Nanobody variants against a fructose-specific PTS IIB subunit

The nanobody covers a patch of strands, loops and neighbouring helices on the IIB subunit of a bacterial fructose-specific phosphotransferase system (PTS). Every structure and outcome here is computed by a predictive model, with no binding measured.

Target sequence: MKKIVAITACPTGIAHTFMAAKALETAGKKLNYDIKVETQGATGIKNKITVQEIADADAVIFAVETKVREEERFKDKIIHKISVKEAIKNAEKAINDALAL

Starting nanobody: EVQLVESGGGVVQPGGSLRLSCAASGFTFSDYAMYWYRQAAGIERELIAAITASGTTRYVDSVKGRFTISRDNSENTMYLQMNSLRAEDTGLYYCARGRDPNRSYISREDIDSWGQGTLVTVSS

Modelled complex:
Amino acid sequence: MKKIVAITACPTGIAHTFMAAKALETAGKKLNYDIKVETQGATGIKNKITVQEIADADAVIFAVETKVREEERFKDKIIHKISVKEAIKNAEKAINDALAL
Amino acid sequence: EVQLVESGGGVVQPGGSLRLSCAASGFTFSDYAMYWYRQAAGIERELIAAITASGTTRYVDSVKGRFTISRDNSENTMYLQMNSLRAEDTGLYYCARGRDPNRSYISREDIDSWGQGTLVTVSS
Repeated sequence: MKKIVAITACPTGIAHTFMAAKALETAGKKLNYDIKVETQGATGIKNKITVQEIADADAVIFAVETKVREEERFKDKIIHKISVKEAIKNAEKAINDALAL
Repeated sequence: EVQLVESGGGVVQPGGSLRLSCAASGFTFSDYAMYWYRQAAGIERELIAAITASGTTRYVDSVKGRFTISRDNSENTMYLQMNSLRAEDTGLYYCARGRDPNRSYISREDIDSWGQGTLVTVSS
């Protein structure tokens, strides 16, 4: 089973961060992939992705409008970077594009 | 000051091979992810292959199995070995560098340096 990790982060809106996370989680489940989505916002990091989960990931997605905190965890991974809006609008495409590369 | 210079393009028959090189200068090459993009006539540049600073490689499906990206950090050079070339591979091939050291983003917005391109023509 393909394993996907993703980060959503928006500097001004908790709602957009969670909408993108929900969209990615829903799309990953629909496509029968193992997906974990970490959110980063004013109240901190939620559902934090572990170093092991990063190492095991077949794809990494950043759906972000701001700098990702603790980004060094991902230094050895190819990262598919999109906007929060794009993740909300086209989550399945984002997942498929990240796996295709 | 960052310079990327592609070479190795040319005319080749379908089924043939070419090896492209990208000579890099003006930065610490070993710290950066590097990319090959291709531009066919009338189309925007498209990513075809990526290599991280640590040497992890990825390819779009259309070139997977035929093209091999590699790097030689001691020579500050990235390569693209192209085998089993097809007419649709015709285009201008660009070497590119990501903006952030030790990060490997798949986003054209995160490319900050381009070469001038080397032309590959696949025709009988």

Numbering is sequential along each chain, not by an antibody scheme. Each variant is made from and compared with the template, the best design so far.

1. Q: What does I106->T in the binder's CDR3 do? A: It is predicted to strengthen binding. Both residues pair backbones with target I79 and touch target L101. Threonine gives up packing on target I78 but adds hydrogen bonds to target H80 and the I79 backbone, which probably explains the gain. Nearby, binder V60 gains contact with target L101, while binder R58 loses its hydrogen bond there. This variant becomes the template.

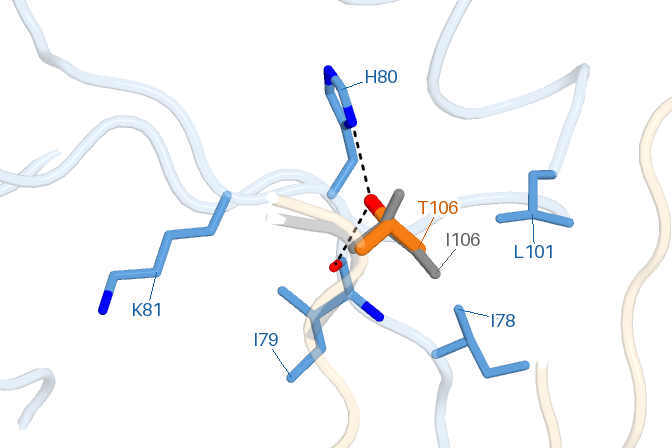
Binder I106->T, with the old side chain gray, the new one orange, and target I78, I79, H80 and L101 blue. The close-ups each come from a single predicted structure, whose polar contacts are dashed; some don't hold up in repeat predictions, and the text doesn't count them.

2. Q: How does T52->D in CDR2 fare? A: The variant is predicted to bind far worse. Binder T52 rests against target I78, and with aspartate the model finds no reliable placement for the nanobody. A charge beside that hydrophobic side chain may be costly.

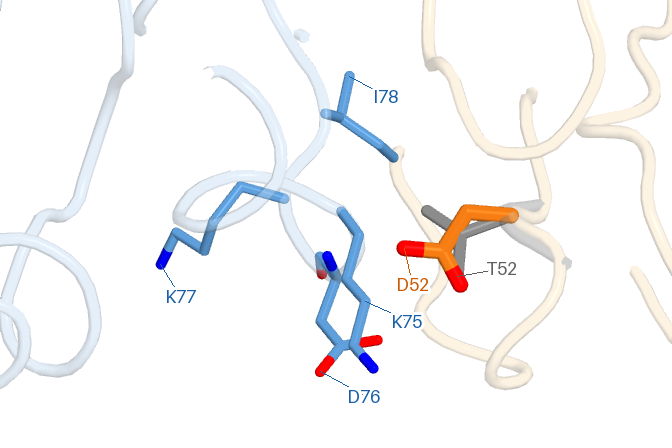
Binder T52->D, laid onto the template's pose, near target D76, K77 and I78.

3. Q: What follows from pairing T56->Y in CDR2 with S104->K in CDR3? A: Binding is predicted to diminish sharply. Binder T56 only grazes target D76 and I78, whereas S104 sits against I78 and pairs backbones with target I79. No dependable complex emerges. Lysine may crowd that pairing, but this variant cannot separate the two replacements.

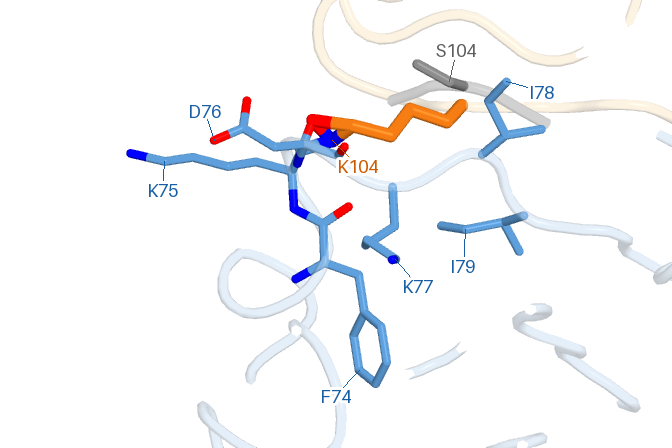
Binder S104->K with target residues F74 through I79.

4. Q: What about S54->M in CDR2 together with S104->G? A: The pair is predicted to be deleterious. Binder S54 hydrogen-bonds to target D76; methionine lies against D76 and bonds through its backbone instead. Glycine adds a backbone bond to target K77 but loses contact with I78. Binder T52 and R58 gain contacts, while Y105 loses those with target F62 and E71. The losses may outweigh the gains, though neither replacement can be singled out.

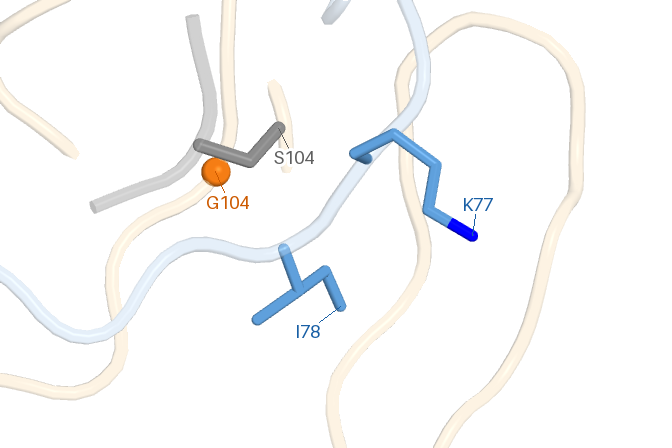
Binder S104->G beside target K77 and I78.

5. Q: How does the model judge S104->Y? A: It makes the nanobody much less likely to bind, by the model, and leaves its placement uncertain. Serine fits against target I78 where the two backbones meet, so an aromatic ring probably lacks room.

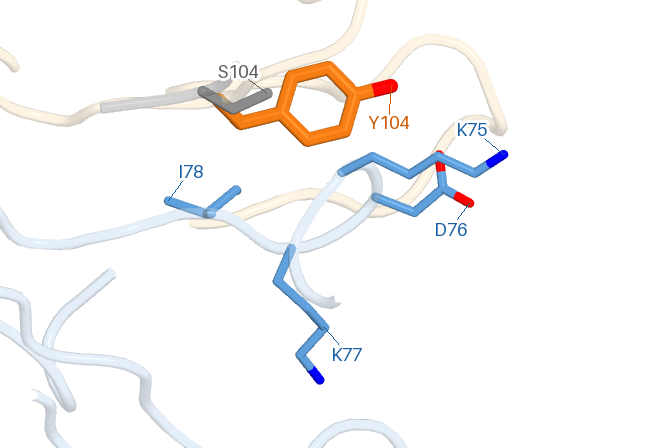
Binder S104->Y near target K75, D76, K77 and I78.

6. Q: What is the effect of Y105->M in CDR3? A: It is predicted to weaken binding greatly. Binder Y105 lies against target F62, I79 and K81 and hydrogen-bonds to E71. The methionine variant yields no trustworthy arrangement, plausibly because it has neither the broad ring nor the hydroxyl.

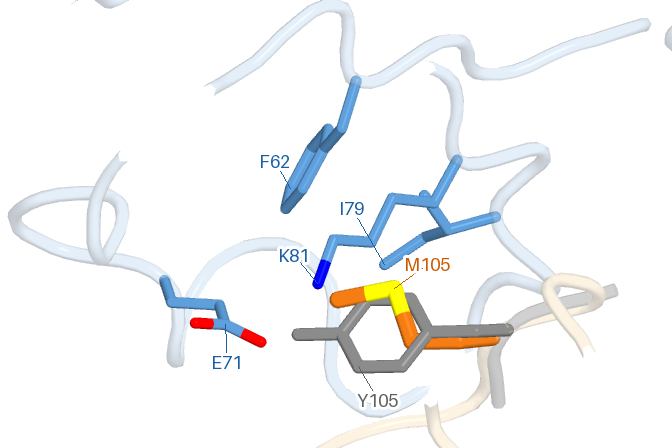
Binder Y105->M among target F62, E71, I79 and K81.

7. Q: What happens with T106->W? A: This variant is predicted to bind worse. Tryptophan keeps the backbone pairing with target I79 and touches I78 and L101, but forfeits threonine's extra hydrogen bonds to I79 and H80. Binder L47 and V60 also lose contact with target L101, although binder K64 gains a bond to the target A100 backbone. As with isoleucine, hydrophobic bulk seems a poor substitute for a small polar group.

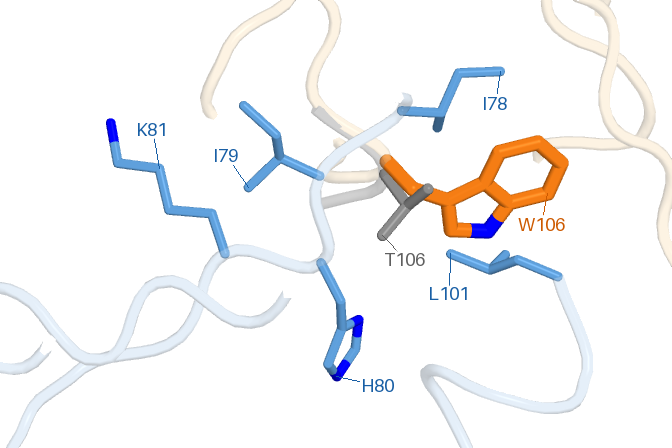
Binder T106->W with target I78, I79, H80 and L101.

8. Q: How do T57->I and Y59->W in CDR2 fare together? A: They are predicted to diminish binding. Before and after, binder position 57 only brushes target I78, and position 59 only brushes target A100 and L101. Binder R58 regains its bond to the L101 backbone, so the contacts do not explain the decline.

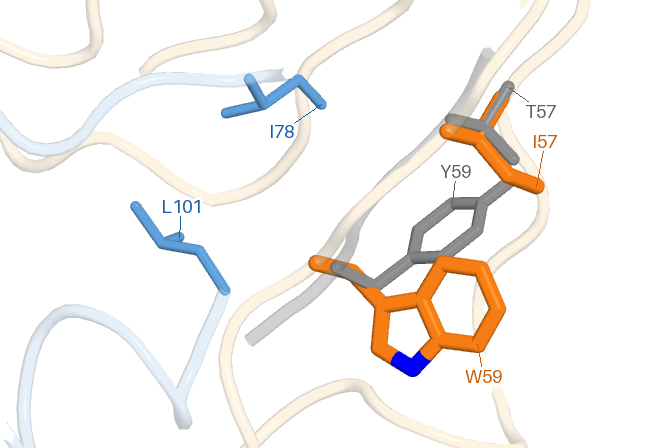
Binder T57->I and Y59->W near target I78 and L101.

9. Q: What comes of R58->K in CDR2 with S107->Q in CDR3? A: The pair is predicted to boost binding. Lysine keeps arginine's packing on target I78 and L101 and adds hydrogen bonds to the backbones of target D58 and A98. Binder S107 hardly reaches target K81, whereas the longer glutamine lies against it and bonds to its backbone. Either replacement or both may be responsible, and both enter the template.

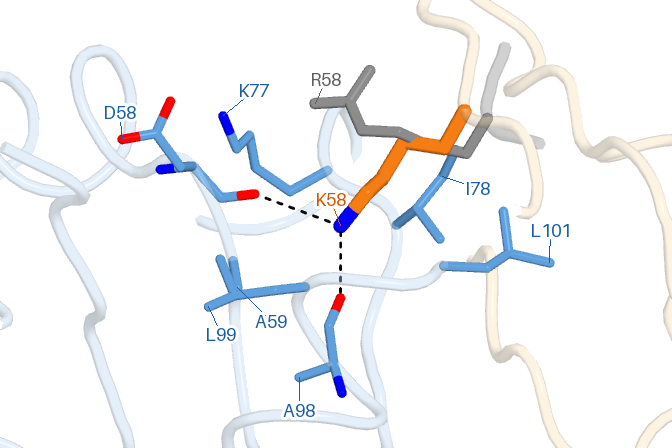
Binder R58->K with target D58, I78, A98 and L101.

10. Q: What does K58->I do to the binder? A: It is predicted to be strongly deleterious, and the model cannot settle on a complex. Isoleucine is shorter and branched, with no amino group, so it presumably cannot reproduce lysine's bonds to the target backbone at D58 and A98.

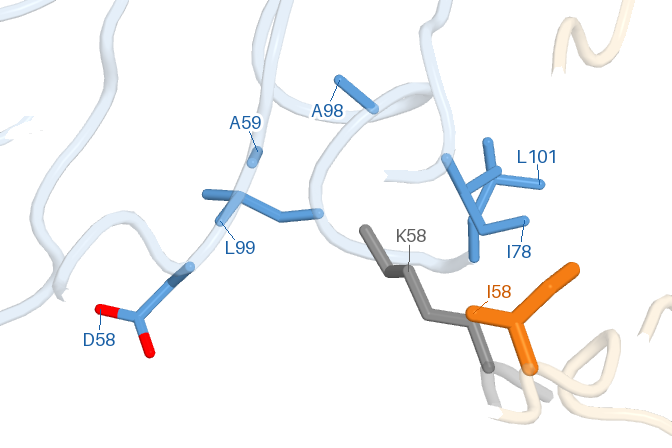
Binder K58->I near target D58, I78, A98 and L101.

11. Q: How does K58->Y compare with the template? A: The variant is far less likely to bind, by the model, and has no reliable pose. A ring could in principle cover target I78 and L101, but the site appears to prefer a flexible chain with a positive, hydrogen-bonding tip, as in lysine or arginine.

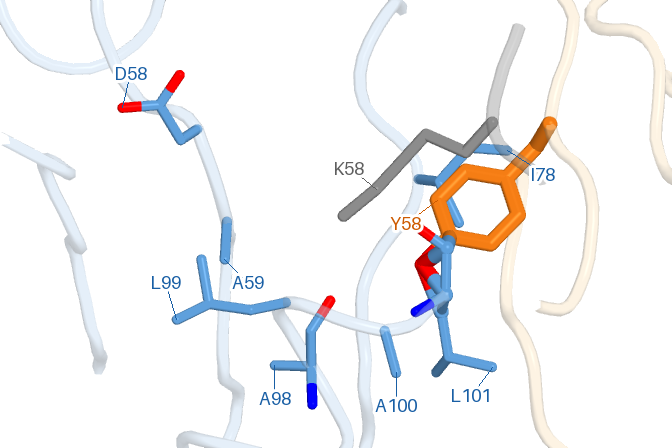
Binder K58->Y beside target D58, I78 and A98 through L101.

12. Q: What is the result of S104->R? A: Much weaker binding is predicted. No convincing complex replaces the one in which serine meets target I78 and I79. Together with the tyrosine and lysine variants, this suggests a size limit at binder position 104.

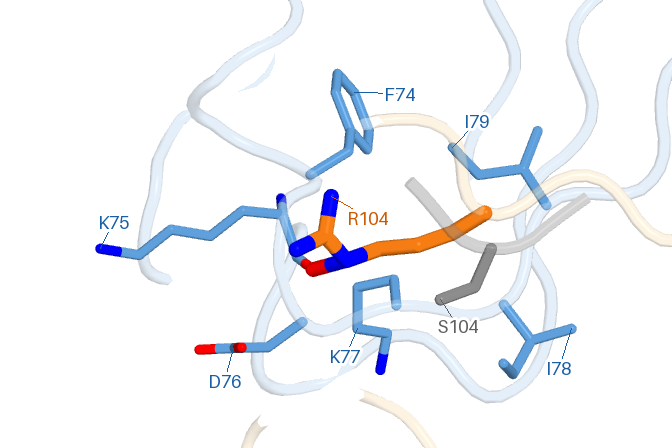
Binder S104->R with target residues F74 through I79.

13. Q: What about T57->W? A: It is predicted to be roughly neutral. Threonine and tryptophan both make only glancing contact with target I78, so this binder side chain probably points away from the interface.

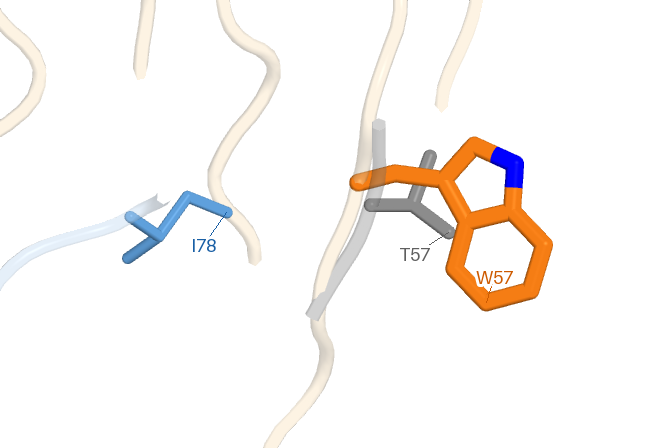
Binder T57->W near target I78.

14. Q: How does S104->G fare alone? A: It is predicted to weaken binding. Glycine again bonds to the backbones of target K77 and I79 but stops packing on I78. Binder T52 and A53 gain contacts with target D76, while binder T56, K58 and V60 lose contacts with target D76, A98 and L101, respectively. Without a side chain, the loop may loosen and let the interface shift.

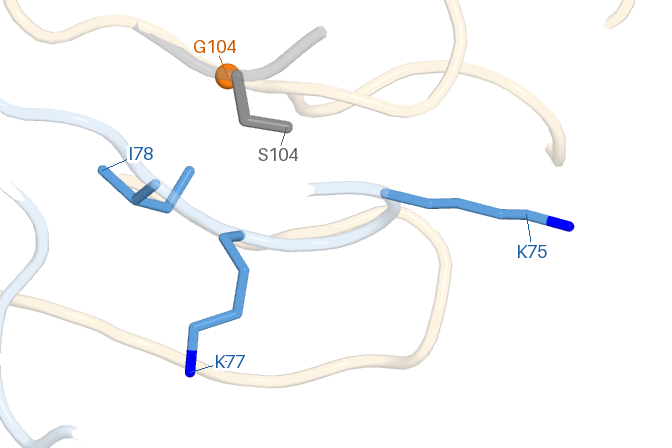
Binder S104->G with target K75, K77 and I78.

15. Q: What happens with S104->A? A: This variant is predicted to bind better and becomes the template. Alanine makes the same contacts as serine with target I78 and I79, so these alone do not explain the gain. A methyl group may suit hydrophobic I78 better than a hydroxyl does, while staying small enough to fit.

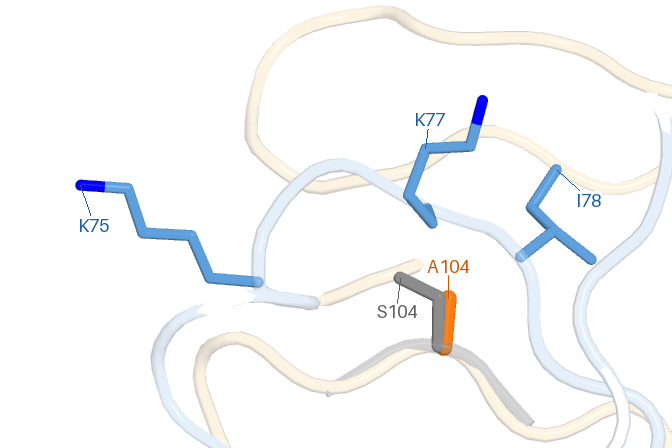
Binder S104->A with target K75, K77 and I78.

16. Q: What do R103->S and D110->G in CDR3 do together? A: They are predicted to diminish binding severely. Binder R103 lies against target E71 and forms a salt bridge with it, and binder D110 forms another with target K81. With both charges removed, the model cannot place the nanobody with confidence. The bridges probably matter, but their separate shares are unknown.

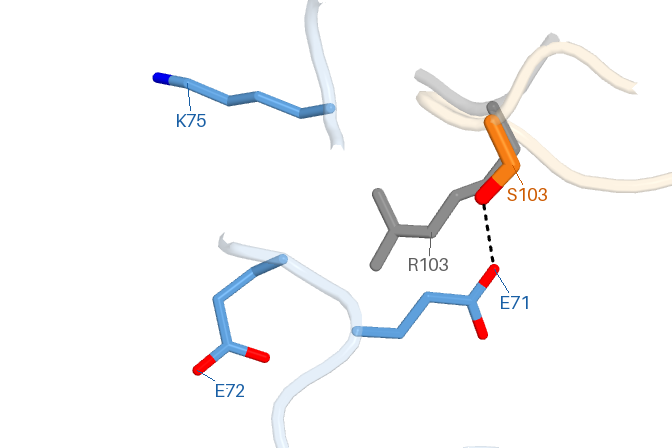
Binder R103->S near target E71, E72 and K75.

The best design overall is variant 15, carrying R58->K, S104->A, I106->T and S107->Q. It is predicted to bind far better than the starting nanobody, with moderate confidence in the modelled interface.

Final sequence: EVQLVESGGGVVQPGGSLRLSCAASGFTFSDYAMYWYRQAAGIERELIAAITASGTTKYVDSVKGRFTISRDNSENTMYLQMNSLRAEDTGLYYCARGRDPNRAYTQREDIDSWGQGTLVTVSS

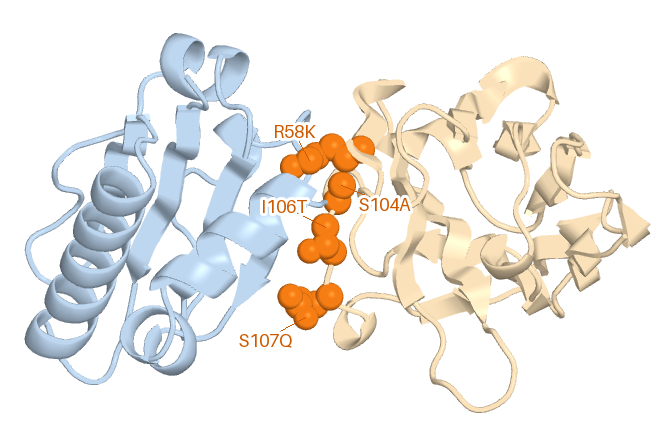
The final complex, with the target pale blue, the binder pale orange and the side chains that differ from the start as orange spheres.

The predictions favor a CDR3 that pairs its backbone with target I79 through binder positions 104 and 106. Position 104 does best with a small side chain, alanine, against target I78, and position 106 with threonine, which also bonds to target H80. Between them, tyrosine at 105 spans target F62, I79 and K81 and bonds to E71. On the flanks, the favored design has R103 opposite target E71, and Q107 and D110 opposite target K81.

In CDR2, the predictions favor threonine at 52 against target I78, and a long, positive side chain at 58 that crosses I78 and L101 to reach the target backbone. Binder L47 and V60 add framework packing on L101. The changes to avoid, by the model, are bulk or glycine at 104, methionine at 105, large hydrophobic residues at 106, aspartate at 52, isoleucine or tyrosine at 58, the T57->I and Y59->W pair, and removing both salt bridges at once.